Researcher: The target is FlgA from Bordetella, a protein that helps assemble the P-ring of the flagellar basal body.

Its sequence is: MRATLLIALLSGQFALVSPPAVAQTAESPERIARLAQDFLQAQLATVADQADIVMDPVKSDRLPACDAPSAFMPAALRPRARMTVGVRCTSPHNWTAYVQASVSLTGTYYVAGRQIPAGKTVTPDDLDARQGDLLSLPAGALTDAAGILGMQARYRIHAGQPIRGAALRNADSITRGQNVRIVARGSGFTVSSEGQAMGDAPPGATVQVRTASGQIVSGVVQAAGEVEVQL

The starting design is an 81-residue minibinder: DDDDEDNPDAWRIDTEFEGQTIPLVLGTRRALERMEYLAEEWSEEDFVLLLKWMLMVRVRSEDFSGSERLAEAMRAVEAAQ

Predicted structure:
């Protein structure tokens, strides 16, 4: 007479999968806003000296309180004056909220401190560091002097113009039609003669060159207009 | 004369070895004499590399008619291609 019953509720768990959002505590709009702002601040810290972020008012009165909400970027990070941050909850309820922010990025960028002629190698005296809103710069404006110094201007850069990557080329690059020195190196000796580059190539890349005899040979671009061939 | 190192149609190759520059103006007797000197002073490997450079710019054993020793050395390099 002891075998009465316990069988009744092995399947009783199904009724719990969809409780309505009971009128429990709604998630704090301030908590969501702080989470999103802190996340966005960290995302933008790698691209600017200072990010000023103002969150739009968050509406969370229909979002149940979350044990551990997490922030994410809903798309690839592209800094803009208006940005969206996702906030996700997986426990005790599932929801996703998208919150908006107004963003201003202050950082260092570089302008031509004076006119830089076409072909000139850029020196520190040619550059002026400026502080300003990085989101208002022309596309490709450079914010790191290391990417500018030692490069050559492809065309004339007027004083006051932001330095753009498209305006620069590597000073050690070989250009099609350029006169080059063709070299081969042996055990303590060097053989060289003049030649002409048949194409464009940066340092370390292979380029074809025409020898004085009209032969076309391949070599590796070195510094100072030199191309090394292997024999 | 065929020793004219200022001939504008002559090919010039500069060699540097141990801080010395020894110009070779091809087609001159002086270039043959300098190459025979280099064949004695340089290692066999270095001299063969010089001959390979010359082959790359289309110098052939026939261009060493003033020195059978150099012509024979160049023929050996040509045959190894």
């Amino acid at each position: 007479m002891r075998a009465t019953l316990l069988i009744a509720l092995l399947s009783g768990q199904f009724a719990l999968v969809s409780p309505p959002a009971v009128a429990q505590t709604a998630e704090s709009p301030e908590r969501i806003a702080r989470l999103a702002q802190d996340f966005l601040q960290a995302q933008l810290a790698t691209v600017a000296d200072q990010a000023d972020i103002v969150m739009d008012p968050v509406k969370s009165d229909r979002l149940p309180a979350c044990d551990a909400p997490s922030a994410f970027m809903p798309a690839a990070l592209r800094p803009r004056a208006r940005m969206t941050v996702g906030v996700r909850c997986t426990s005790p309820h599932n929801w996703t909220a998208y919150v908006q922010a107004s963003v201003s990025l202050t950082g260092t960028y570089y302008v031509a401190g004076r006119q830089i002629p076409a072909g000139k190698t850029v020196t520190p005296d040619d550059l002026d560091a400026r502080q300003g809103d990085l989101l208002s710069l022309p596309a490709g404006a450079l914010t790191d002097a290391a990417g500018i110094l030692g490069m050559q201007a492809r065309y004339r850069i007027h004083a006051g113009q932001p330095i753009r990557g498209a305006a620069l080329r590597n000073a050690d690059s070989i250009t099609r039609g350029q006169n080059v020195r063709i070299v081969a190196r042996g055990s303590g000796f060097t053989v060289s003669s003049e030649g002409q580059a048949m194409g464009d190539a940066p340092p370390g890349a292979t380029v074809q060159v025409r020898t004085a005899s009209g032969q076309i040979v391949s070599g590796v671009v070195q510094a100072a207009g030199e191309v090394e061939v292997q024999l | 004369d065929d020793d004219d190192e200022d001939n504008p149609d002559a090919w010039r190759i500069d060699t540097e070895f141990e801080g010395q520059t020894i110009p070779l103006v091809l087609g001159t007797r002086r270039a043959l004499e300098r190459m025979e000197y280099l064949a004695e002073e340089w290692s066999e490997e270095d001299f063969v590399l010089l001959l390979k450079w010359m082959l790359m710019v289309r110098v052939r054993s026939e261009d060493f008619s003033g020195s059978e020793r150099l012509a024979e050395a160049m023929r050996a390099v040509e045959a190894a291609q």

Where does the binder sit?

Modeller: It covers strands and loops near FlgA's C-terminus. The binder's first strand pairs with the target strand carrying T190 and S192 through backbone hydrogen bonds. Its third helix lies over a largely hydrophobic surface that includes FlgA's F189, V191, V229 and L231. All structures and outcomes here are computed, and none has been confirmed by experiment.

Researcher: Take each mutant against the incumbent, the best design so far. What does the binder substitution K52→E, in the third helix, do?

Modeller: Computed binding goes down, so the starting design stays. K52 rests against FlgA's L231, whereas the mutant has no reliable bound structure to inspect. Glutamate is shorter and reverses the charge, which may be unwelcome beside the target's C-terminal leucine.

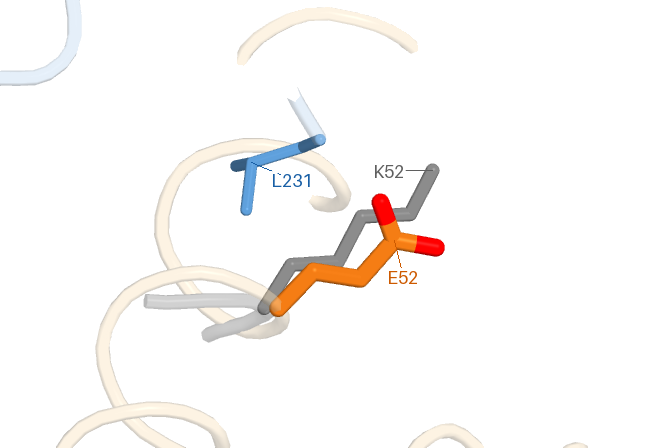
K52→E beside FlgA's L231, with the old side chain in gray, the new one in orange and the target in blue. Throughout, dashed lines are the polar contacts of just the one model drawn; only those that persist from model to model count as bonds in the text.

Researcher: What about D14→Q with T15→V, in the first strand?

Modeller: That is a predicted gain, and the mutant becomes the incumbent. Position 14 keeps its backbone hydrogen bond to FlgA's S192, and position 15 still only grazes the target's T190 and V191. Elsewhere, binder E16 gains a salt bridge to target R181, while binder D46 loses its hydrogen bond to the backbone of target S187. Glutamine generally suits a strand better than aspartate, and valine is more hydrophobic than threonine, but neither substitution can take the credit alone.

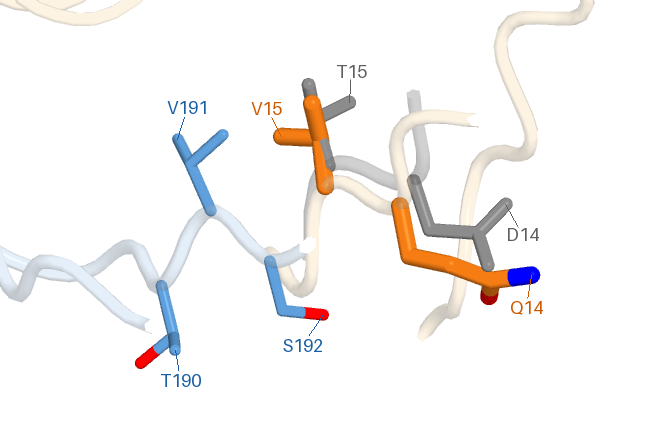
D14→Q and T15→V alongside FlgA's T190, V191 and S192.

Researcher: And if that glutamine becomes acidic, Q14→E?

Modeller: Computed binding is about level, and Q14 stays. Either residue makes the backbone hydrogen bond to FlgA's S192, and side-chain charge seems to matter little here.

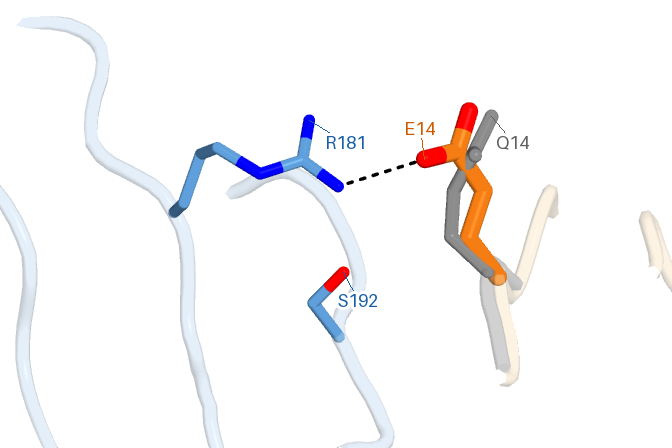
Q14→E with the target's R181 and S192.

Researcher: How does E16→K in the strand fare with L49→E in the third helix?

Modeller: The predicted effect is neutral, so neither is kept. K16 gives up the salt bridge to FlgA's R181 but holds the backbone bond to its T190. E49 lies against the target's F189 and L231 as leucine did, and binder L50 now also reaches F189. The salt bridge appears dispensable, although the substitutions could be offsetting each other.

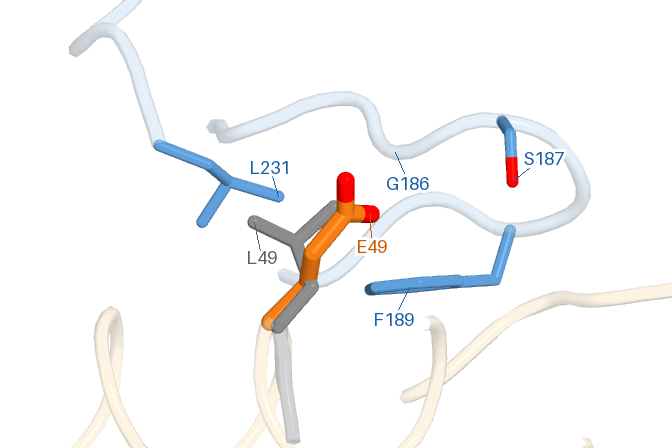
L49→E among FlgA's G186, S187, F189 and L231.

Researcher: What comes of D46→N and V57→Y, both in the third helix?

Modeller: They are expected to make little difference, and the incumbent stands. N46 stays against FlgA's F189 and adds a hydrogen bond to the backbone of its S187. Where valine only brushed the target's T211 and S213, tyrosine presses against them and A212, and hydrogen-bonds to S193. The contacts do not explain why this fuller interface brings no benefit.

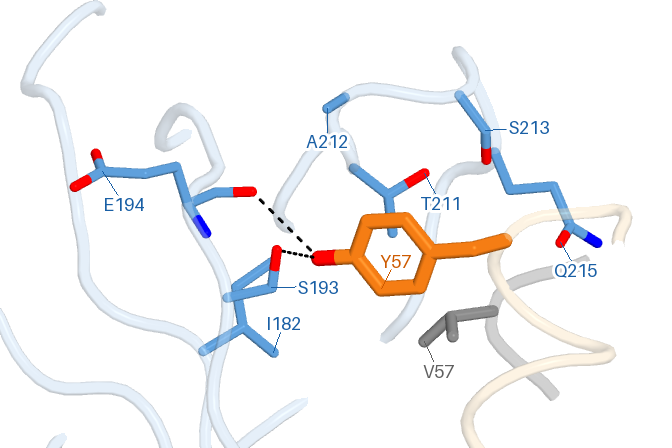
V57→Y near target residues including S193, T211, A212 and S213.

Researcher: Back on the strand, what about Q14→Y with E16→L?

Modeller: This mutant is predicted to bind about as tightly as the incumbent and is set aside. The backbone bonds to FlgA's S192 and T190 survive. Leucine cannot keep the salt bridge to target R181, while binder W11 picks up contact with target A212. Strand pairing uses main-chain atoms, which probably explains why it tolerates such different side chains.

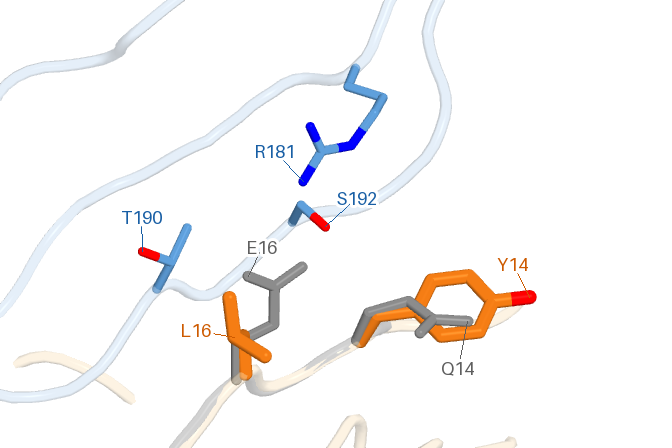
Q14→Y and E16→L opposite FlgA's R181, T190 and S192.

Researcher: And F17→I in the strand, together with L50→Y in the third helix?

Modeller: Computed binding goes down sharply, and both are discarded. In the incumbent, F17 leans on FlgA's F189 and L50 on its V191, but the mutant cannot be placed with any certainty. Isoleucine removes an aromatic partner for F189, and tyrosine may be too bulky or polar for the leucine's space. Either or both could be responsible.

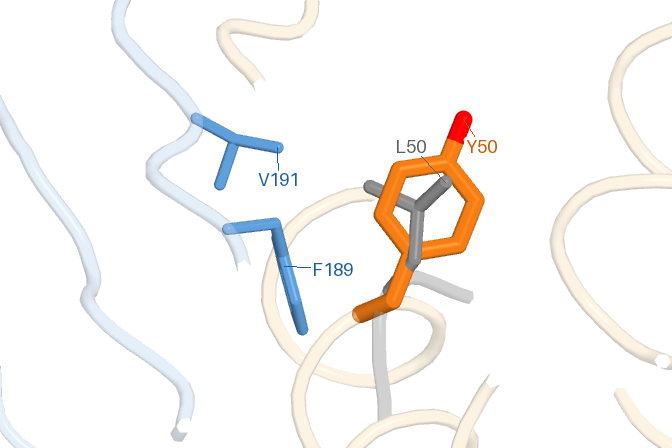
L50→Y next to the target's F189 and V191.

Researcher: What happens with W53→E and M56→N, further along that helix?

Modeller: They bring a large predicted loss, so the incumbent is unchanged. W53 spreads across FlgA's A184, V191, S192, S193 and L231, and M56 covers its V229 and L231. No dependable complex emerges for the mutant. Smaller charged or polar side chains would probably cover this greasy patch poorly and be costly to take out of water, though their separate effects are unknown.

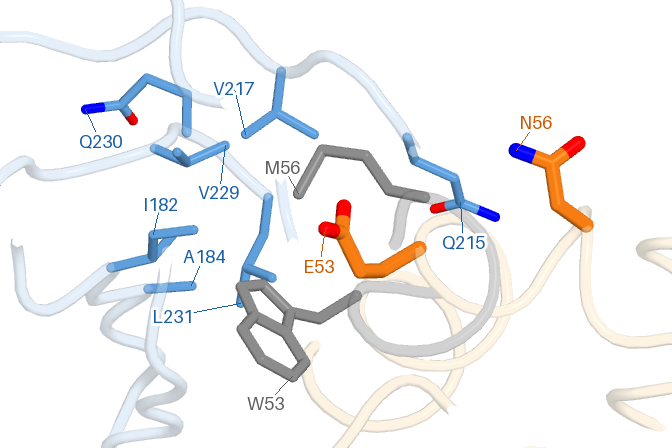
W53→E and M56→N with FlgA residues including I182, A184, V217, V229 and L231.

Researcher: How about V77→E, in the fourth helix?

Modeller: It is expected neither to help nor to hurt, and valine stays. Neither residue makes lasting contact with FlgA, which fits a position away from the interface.

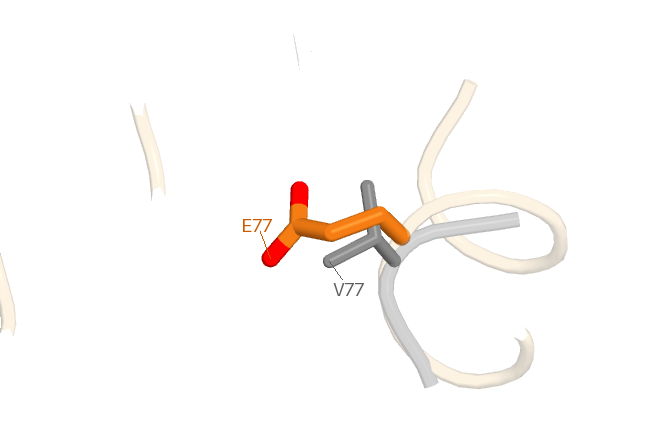
V77→E, with no target residue near enough to be shown.

Researcher: What does F17→W do in the strand?

Modeller: The mutant is predicted to bind more tightly and takes over as incumbent. Tryptophan sits against FlgA's F189, just as phenylalanine did. Since this substitution comes alone, the gain belongs to it. The partner is the same, so my inference is that the broader ring system covers it better.

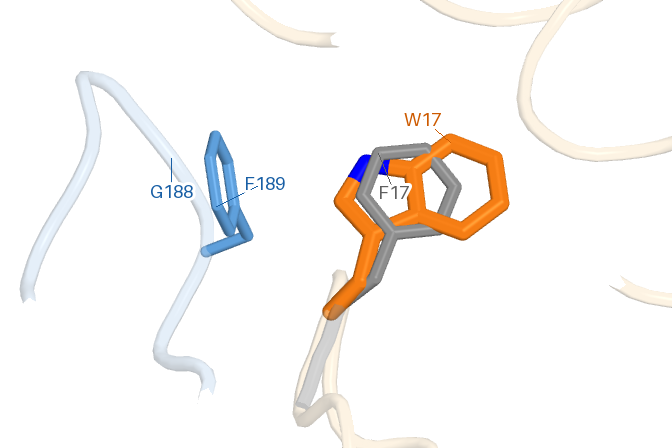
F17→W beside FlgA's G188 and F189.

Researcher: What about Q14→Y again, now with R58→I in the loop after the third helix?

Modeller: Computed binding hardly moves, and neither is carried forward. Y14 preserves the backbone bond to FlgA's S192. R58 touches the target's S213 and hydrogen-bonds to its Q215, whereas isoleucine only skims that area. This suggests the arginine's contacts contribute little overall.

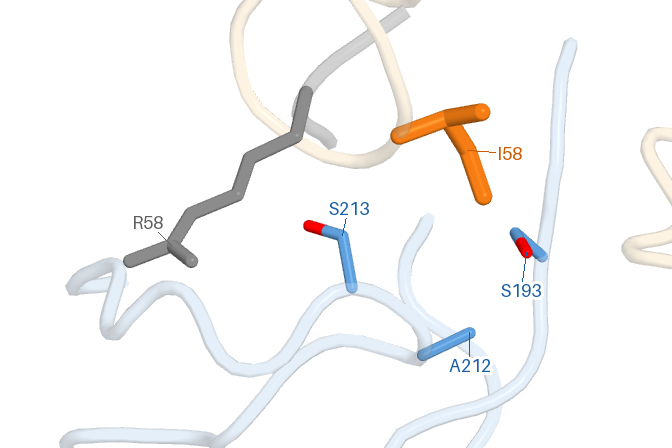
R58→I near FlgA's S193, A212 and S213, with the old binder overlaid on the new pose.

Researcher: And Q14→I by itself?

Modeller: The predicted effect is positive, so I14 joins the incumbent. The backbone bond to FlgA's S192 persists, and binder W11 loses its contact with target S213, so the contacts offer no clear reason. Isoleucine branches at its beta carbon, unlike the aspartate, glutamine, glutamate and tyrosine seen here. That shape may hold the strand in the extended form needed for pairing.

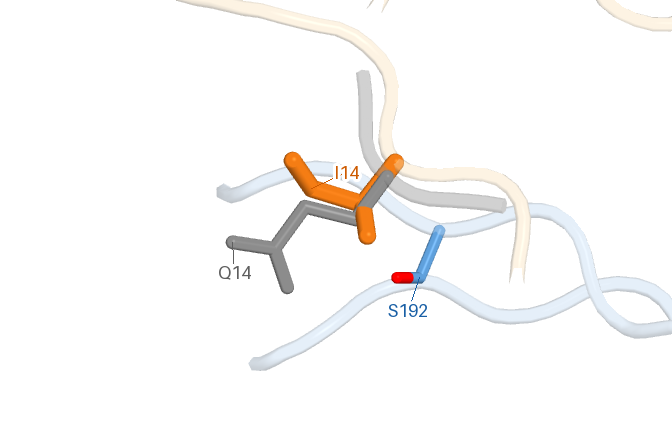
Q14→I across from the target's S192.

Researcher: How do R12→M and E16→Q fare on the same strand?

Modeller: There is no appreciable predicted gain or loss, and the incumbent holds. Position 12 makes only glancing contact with FlgA's S192 and S193 either way. Q16 keeps the backbone bond to target T190 and adds side-chain hydrogen bonds to T190 and R181. Such bonds may do little more than replace bonds to water.

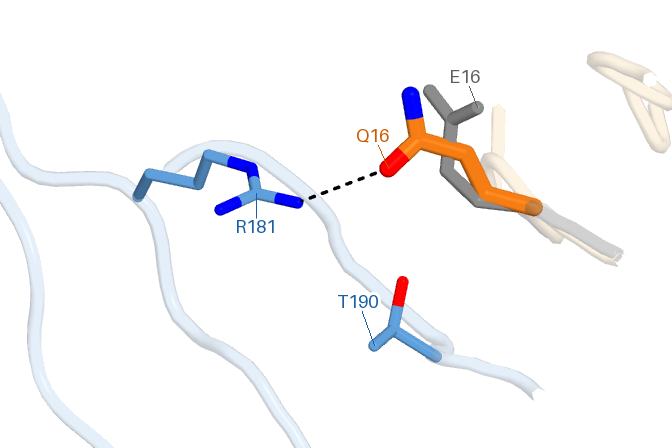
E16→Q with FlgA's R181 and T190.

Researcher: What about W53→Y in the third helix, with R58→G in the following loop?

Modeller: Computed binding goes up, and both enter the incumbent. Tyrosine retains most of tryptophan's packing, including FlgA's A184, V191, V229 and L231. It also hydrogen-bonds to the backbone of the target's I182 and S193 and to the S193 side chain. Glycine gives up arginine's hydrogen bond to target Q215.

Elsewhere, binder W11 regains target S213, binder V15 settles against target V191, and binder V57 gains a backbone hydrogen bond with target T211, while binder K52 leaves target L231. Tyrosine's hydroxyl may satisfy polar groups within the hydrophobic patch, and glycine may let the end of the helix sit closer. Neither appears alone, so the credit stays with the pair.

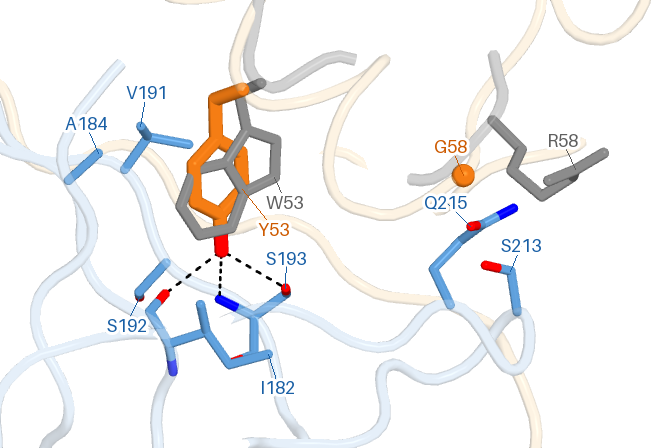
W53→Y and R58→G amid FlgA's I182, A184, V191, S192, S193, S213 and Q215.

Researcher: What does L49→E do when paired with V57→L in the third helix?

Modeller: Predicted binding is much the same, so L49 and V57 remain. E49 keeps FlgA's F189 but trades its L231 for contact with G186 and hydrogen bonds to S187. L57 keeps the backbone bonds with the target's T211 and S213, and its packing shifts from T211 to I182.

Around them, binder R12, L50 and K52 gain contacts with target S193, F189 and L231 respectively, while binder V15, W17 and D46 lose theirs with V191, F189 and S187. These exchanges may roughly cancel.

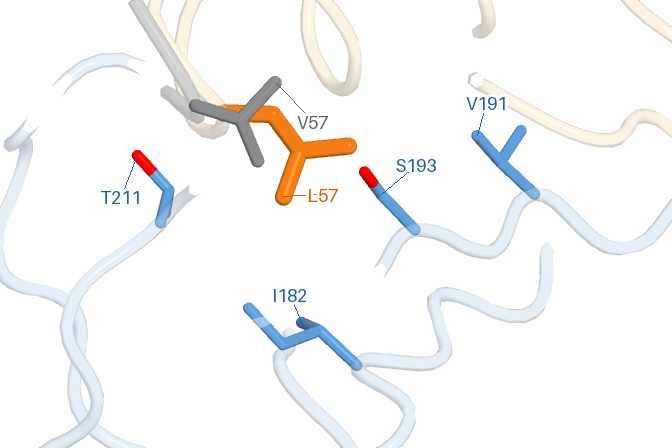
V57→L near the target's I182, V191, S193 and T211.

Researcher: And D9→N, in the loop before the first strand?

Modeller: The predicted effect is negligible, and D9 stays. Neither residue has a persistent partner on FlgA, so removing the charge probably leaves the interface much as it was.

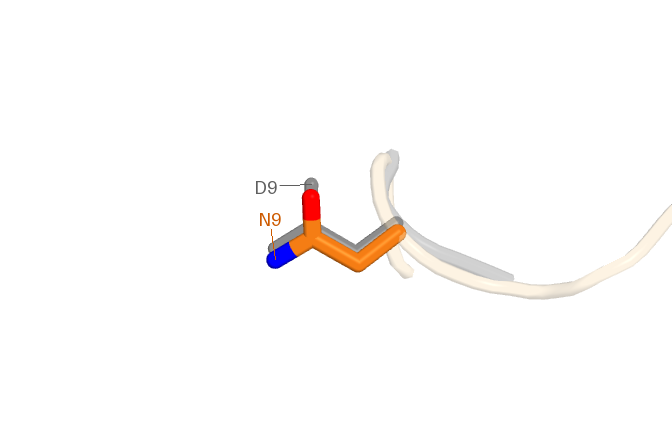
D9→N, with no FlgA residue within drawing range.

Researcher: Which design comes out best overall?

Modeller: The one carrying D14→I, T15→V, F17→W, W53→Y and R58→G relative to the start. It is predicted to bind far more tightly than the starting design, and its interface is modelled with confidence.

Its sequence is: DDDDEDNPDAWRIIVEWEGQTIPLVLGTRRALERMEYLAEEWSEEDFVLLLKYMLMVGVRSEDFSGSERLAEAMRAVEAAQ

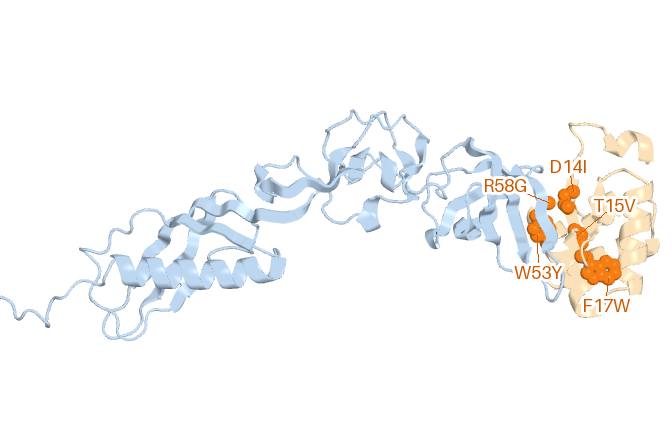
The whole final complex, with FlgA in pale blue, the binder in pale orange and the side chains that differ from the start as orange spheres.

Researcher: So what does this target want from a binder?

Modeller: The predictions favor a paired strand beside a hydrophobic helix face. Binder positions 14 and 16 bond through their backbones to FlgA's S192 and T190. Isoleucine does best of the residues seen at 14, with valine beside it at 15, while 16 accepts varied side chains. FlgA's F189 is surrounded by binder W17, W42, D46 and L49, and a large aromatic is preferred at 17.

On the helix, the predictions favor leucine at 50 against target V191, an aromatic at 53 and methionine at 56 over the target's V217, V229 and L231. The best combination has tyrosine at 53, where it both packs and hydrogen-bonds, with glycine at 58.

Glutamate at 52 is expected to hurt. Far larger predicted losses come from making 53 and 56 small and polar together, or from pairing isoleucine at 17 with tyrosine at 50. Extra side-chain hydrogen bonds from 16, 46, 49 or 57 bring no computed benefit in the combinations seen, nor do charge changes at 9 and 77, away from the target.